Single changes to a nanobody against a YraN family protein

The target is a YraN family protein from Paenibacillus.

Target sequence: MTKSRKAAGTEGERLAQEHLALYGYEILDVNWRCKAGELDIVAKKDGTLIFVEVRARTASSMHAFGAPQESVDYRKRMKLRRLAEIYLLQTGRSGVPVRFDVIAVTLASIGGASDIRHIQNAL

Starting nanobody, numbered sequentially along the chain: EVQLVESGGGLVQAGESLRLSCAASGSISGARLLGWYRQPPGKQREGVAAILSNDLLSYAESVKGRFAISKANAKNTVYLQMNSLRPEDTAVYYCKVWLGKDTYWGQGTQVTVSS

Structures and outcomes alike are computed, so every statement about binding is a prediction from a modeled interface rather than a measurement.

The first variant, L33F in the nanobody's CDR1, is predicted to impair binding relative to the starting design. Leu33 rests against the target's Ala21 and Leu22, whereas with phenylalanine the complex cannot be modeled reliably. A rigid aromatic ring may fit this nonpolar spot less well than a branched aliphatic chain. The starting design remains the baseline.

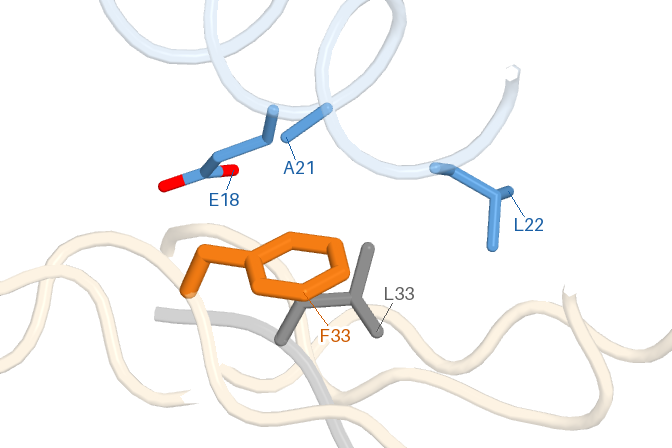
L33F beside target Glu18, Ala21 and Leu22, with the old side chain gray, the new one orange and target residues blue. Here and below, any dashes link polar atoms that lie close in one sampled model; some don't hold up in repeat predictions, and the text doesn't count them.

N54L, in CDR2, is predicted to improve binding. Asn54 only brushes the target's Glu11 and Arg14, and leucine makes similarly light contact with Glu11, Leu15 and Leu107. Elsewhere, nanobody Arg32, Ala50 and Leu56 gain packing against target Arg14, Leu22 and Ser114, respectively. A nonpolar side chain near the target's leucines may help the whole loop settle. This variant becomes the baseline.

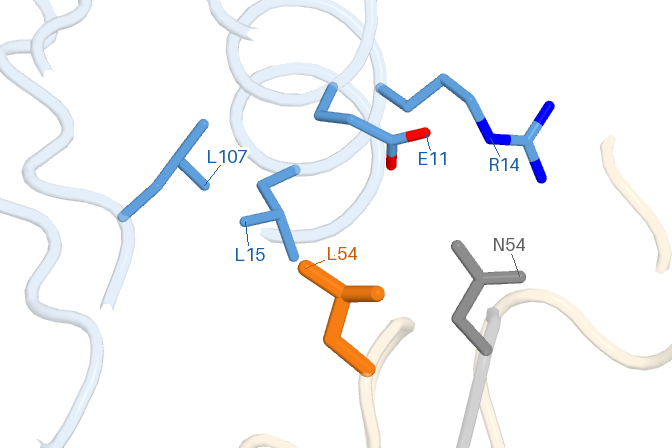
N54L with target Glu11, Arg14, Leu15 and Leu107.

With L54G, the prediction is impaired binding. Glycine keeps no steady contact with the target, and nanobody Arg32 and Leu56 lose their packing against target Arg14 and Ser114. This suggests that even a lightly touching leucine supports its neighbors, although glycine may also loosen the backbone. Leu54 stays.

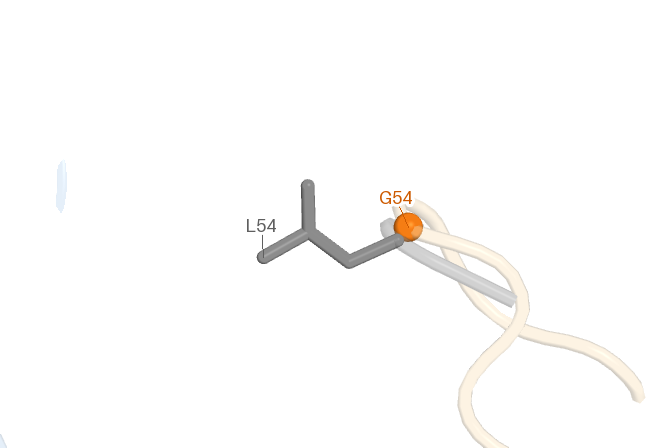
L54G, with the old nanobody laid onto the new pose and no target residue close enough to draw.

A50V, also in CDR2, is predicted to impair binding greatly. The methyl group of Ala50 lies against target Leu22, and the valine variant has no dependable placement on the target. Both side chains are nonpolar, so lack of room is the likelier explanation. The baseline keeps alanine.

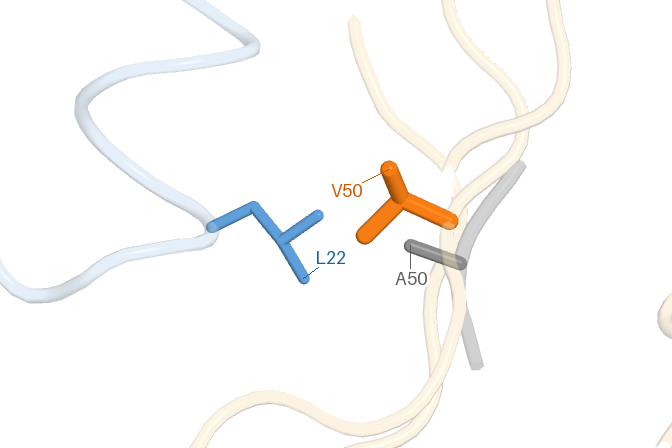
A50V next to target Leu22.

For S53D, binding is predicted to be severely impaired. Ser53, in CDR2, hydrogen-bonds to target Glu18 through both its side chain and its backbone. Aspartate replaces a hydroxyl donor with a negative charge beside that glutamate, and repulsion plausibly explains why no trustworthy complex emerges. The change is discarded.

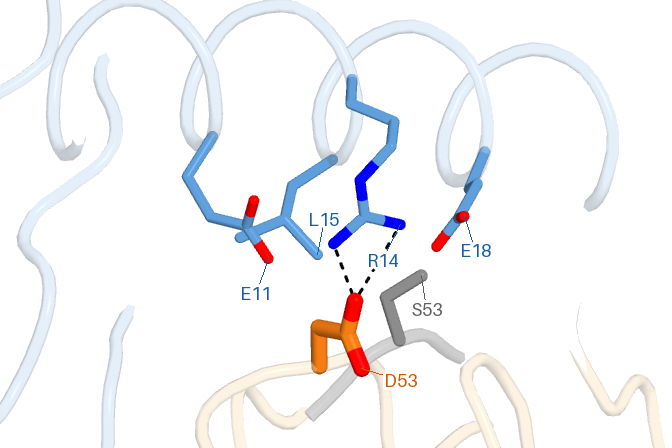
S53D among target Glu11, Arg14, Leu15 and Glu18.

The CDR1 change R32W is predicted to impair binding sharply. Arg32 forms a salt bridge with target Glu18, hydrogen-bonds to Gln17 and the backbone of Arg14, and lies along Arg14 and Glu18, despite the like charge of Arg14. Tryptophan offers ample surface but no positive charge, and its binding mode is unresolved. The polar network probably matters more than bulk, and Arg32 is retained.

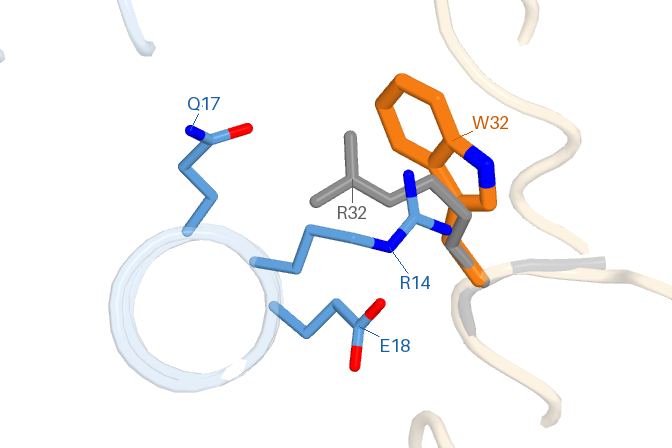
R32W laid onto the earlier design's pose, with target Arg14, Gln17 and Glu18.

A large impairment of binding is predicted for L52R in CDR2. Leu52 packs against target Glu18, which might seem to invite a positive partner, yet the arginine variant cannot be positioned with confidence. Glu18 already pairs with nanobody Arg32, and another long, charged side chain may crowd a site better suited to nonpolar packing. The baseline is unchanged.

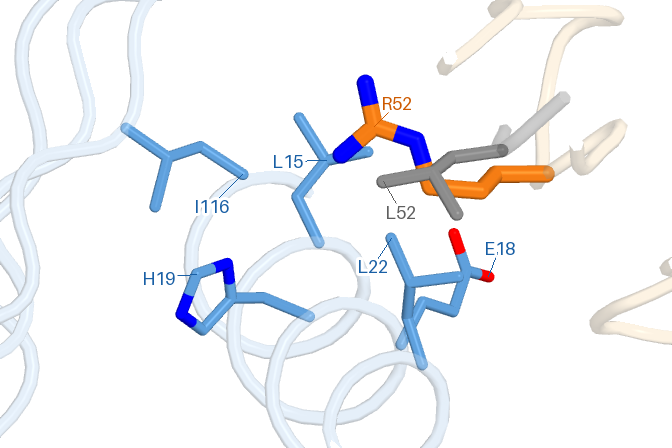
L52R with target Leu15, Glu18, His19, Leu22 and Ile116.

L56V, further along CDR2, is predicted to improve binding. Leucine contacts target Ser114 and Ile116, while the shorter valine contacts Leu15 and Ser114. Nanobody Ser58 gains a hydrogen bond to target Tyr23, although in CDR3 Lys96 loses its bond to the backbone of target Ala21 and Trp98 leaves target Ile27. The compact side chain may let CDR2 sit more snugly, outweighing those losses. The baseline is now N54L/L56V.

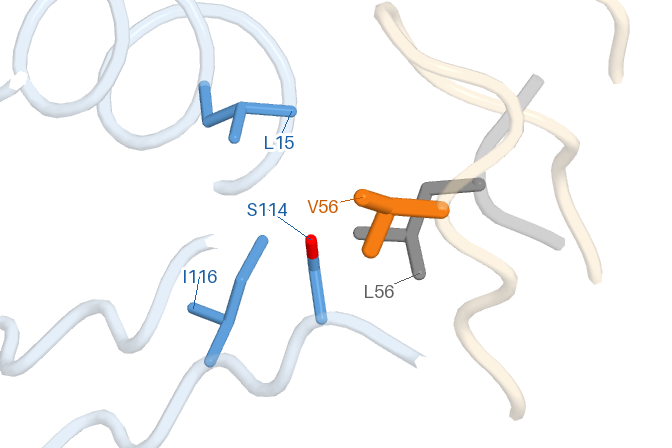
L56V with target Leu15, Ser114 and Ile116.

R32S is predicted to impair binding greatly. Serine is polar, but it is uncharged and probably too short to span target Arg14, Gln17 and Glu18 as arginine does. No reliable complex is obtained, and the change is dropped.

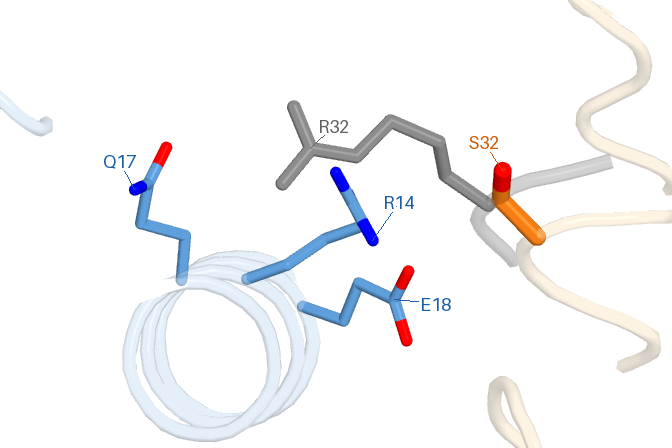
R32S facing target Arg14, Gln17 and Glu18.

The variant L54S is predicted to impair binding markedly. In the current baseline, Leu54 grazes target Glu11 and Leu107, whereas serine grazes Glu11 and Arg14. Nanobody Arg32 loses its packing on target Arg14, and Ser58 loses its bond to target Tyr23. Such light contacts at position 54 hardly explain so large an effect, but leucine has now outperformed asparagine, glycine and serine, suggesting an indirect role for nonpolar bulk. Leucine is kept.

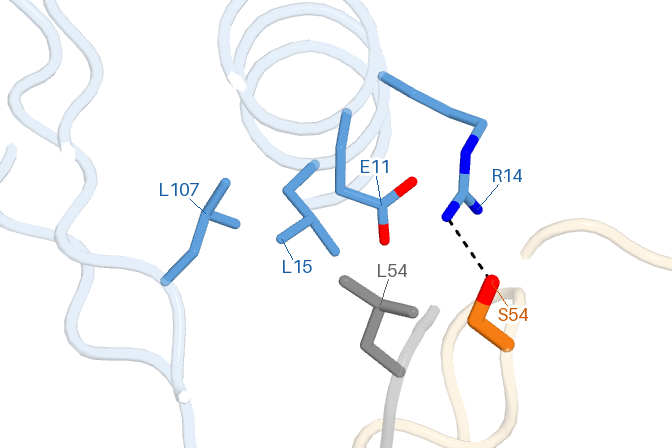
L54S with target Glu11, Arg14, Leu15 and Leu107.

With L52T, predicted binding is again heavily impaired. Leu52 now lies against target Leu15 as well as Glu18, and the threonine variant has no well-defined position on the target. Threonine is shorter and more polar, so it probably cannot fill this space. Together with the arginine result, this points to a need for a medium-sized nonpolar side chain, and Leu52 remains.

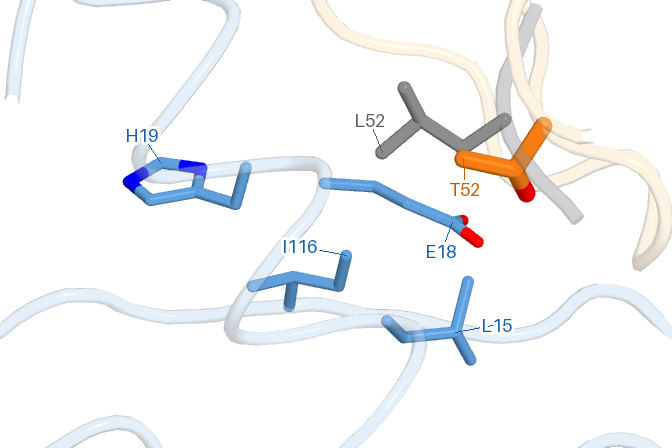
L52T laid onto the earlier design's pose, with target Leu15, Glu18, His19 and Ile116.

R32D is predicted to impair binding severely. It replaces the salt-bridge partner of target Glu18 with a short side chain of the same charge as the glutamate, and the modeled complex becomes unreliable. Any attraction to target Arg14 appears insufficient to compensate. The baseline keeps arginine.

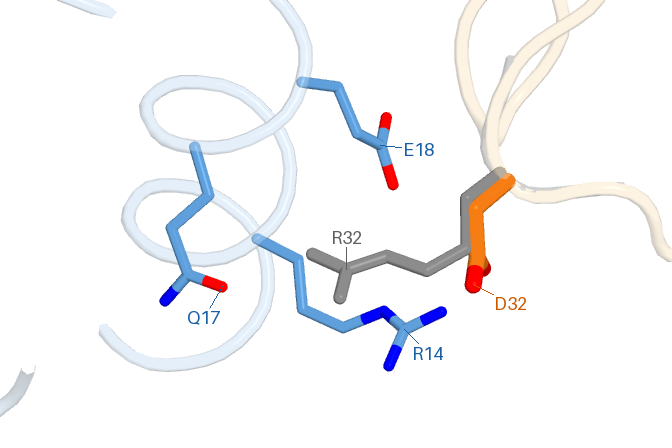
R32D laid onto the earlier design's pose, with target Arg14, Gln17 and Glu18.

For R32Q, the predicted impairment of binding is also large. Glutamine preserves some of arginine's length and can donate hydrogen bonds, but it cannot form the salt bridge to target Glu18, and no convincing binding mode is found. All the replacements so far suggest that this position needs positive charge and reach together. Arg32 stays in place.

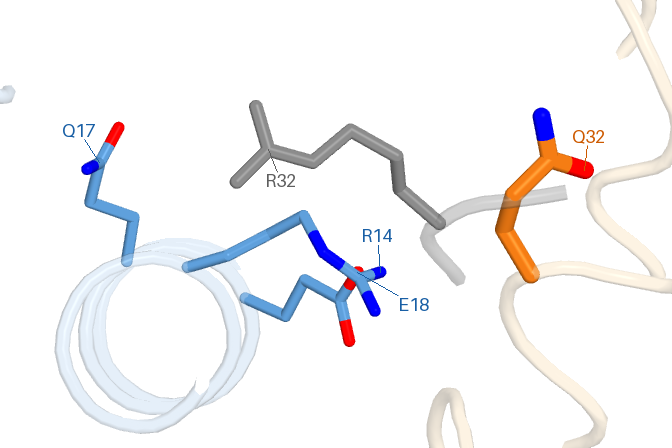
R32Q near target Arg14, Gln17 and Glu18.

V56T is predicted to impair binding. Threonine has nearly valine's shape, with a hydroxyl in place of a methyl, but it only skims target Leu15 and Ser114, where valine packs. Nanobody Tyr37 loses its packing on target Leu22, and Ser58 its bond to target Tyr23. Lys96 and Trp98 recover their contacts with target Ala21 and Ile27, which apparently do not make up the difference. Position 56 seems to favor a side chain both compact and nonpolar, and valine is retained.

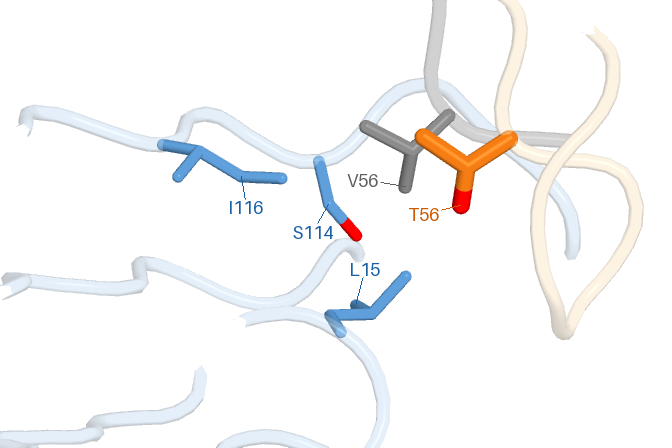
V56T with target Leu15, Ser114 and Ile116.

S58D, in CDR2, is predicted to improve binding. Ser58 hydrogen-bonds to target Tyr23. Aspartate keeps that bond, adds one to His19, and packs against Leu22 and Tyr23. Its carboxylate probably suits this site because the histidine and tyrosine can both donate hydrogen bonds, unlike the glutamate facing nanobody position 53. The change joins the baseline.

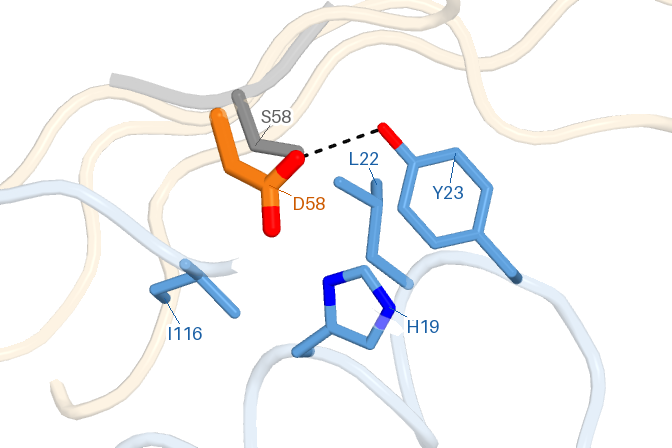
S58D with target His19, Leu22, Tyr23 and Ile116.

A50Y is predicted to impair binding greatly. It puts a large aromatic ring where alanine's methyl meets target Leu22, and the complex can no longer be modeled with confidence. As with valine, crowding is the likely cause. Ala50 is kept.

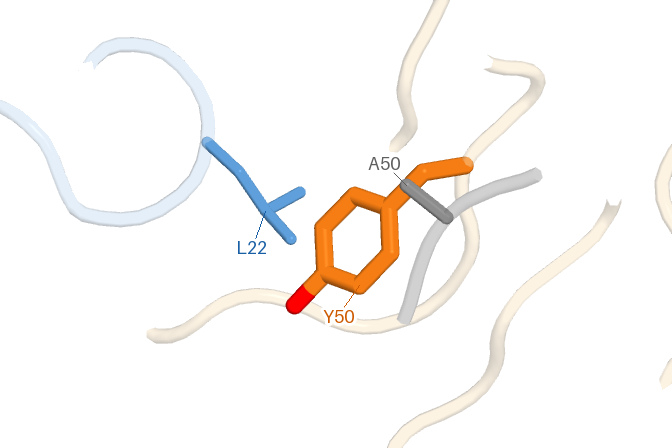
A50Y next to target Leu22.

For L33H, the prediction is strongly impaired binding. Leu33 packs against target Leu22 in the baseline, while the histidine variant lacks a dependable placement. Like phenylalanine, histidine brings a flat ring to a site that seems to suit an aliphatic chain, and it adds polarity as well. The change is not adopted.

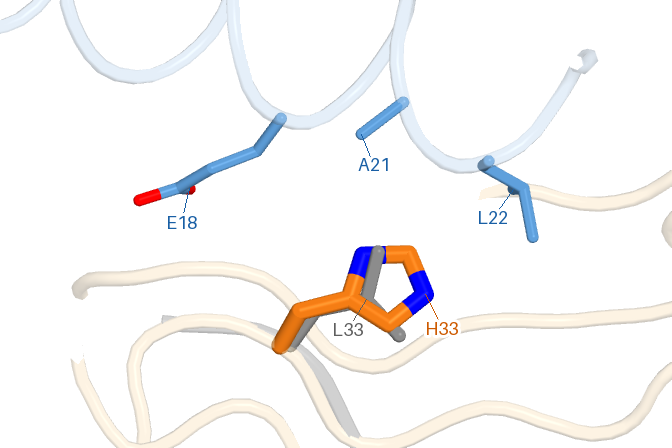
L33H laid onto the earlier design's pose, with target Glu18, Ala21 and Leu22.

The best design overall is N54L/L56V/S58D. It is predicted to bind far better than the starting nanobody, and its interface is modeled with confidence.

Final sequence: EVQLVESGGGLVQAGESLRLSCAASGSISGARLLGWYRQPPGKQREGVAAILSLDVLDYAESVKGRFAISKANAKNTVYLQMNSLRPEDTAVYYCKVWLGKDTYWGQGTQVTVSS

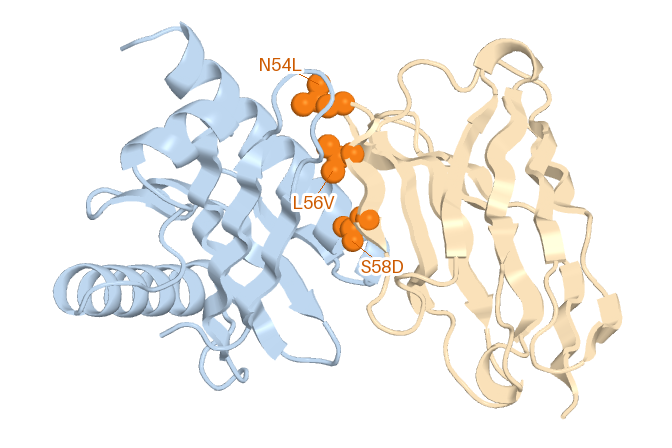
The whole final complex, with the target pale blue, the nanobody pale orange and the side chains that differ from the start as orange spheres.

The predictions favor a binder that grips the target's helical face from Glu11 to Tyr23, mainly through CDR1 and CDR2. At target Glu18, they favor the long, positive Arg32 and the small hydrogen-bond donor Ser53. Target Leu22 is best met by the aliphatic Leu33 and the very small Ala50. Nonpolar side chains are preferred at nanobody positions 52, 54 and 56: in the final model, Leu52 lies against target Leu15 and Glu18, Leu54 against Glu11, and Val56 against Leu15, Ser114 and Ile116. Asp58 supplies an acceptor for target His19 and Tyr23. Nanobody Tyr37, Trp98 and the backbone of Tyr59 and Ala60 also contact the target, but these positions remain untested.

The predictions argue against replacing Arg32, placing an acid at position 53, enlarging Ala50, putting a ring at position 33, or introducing polar side chains at positions 52, 54 and 56.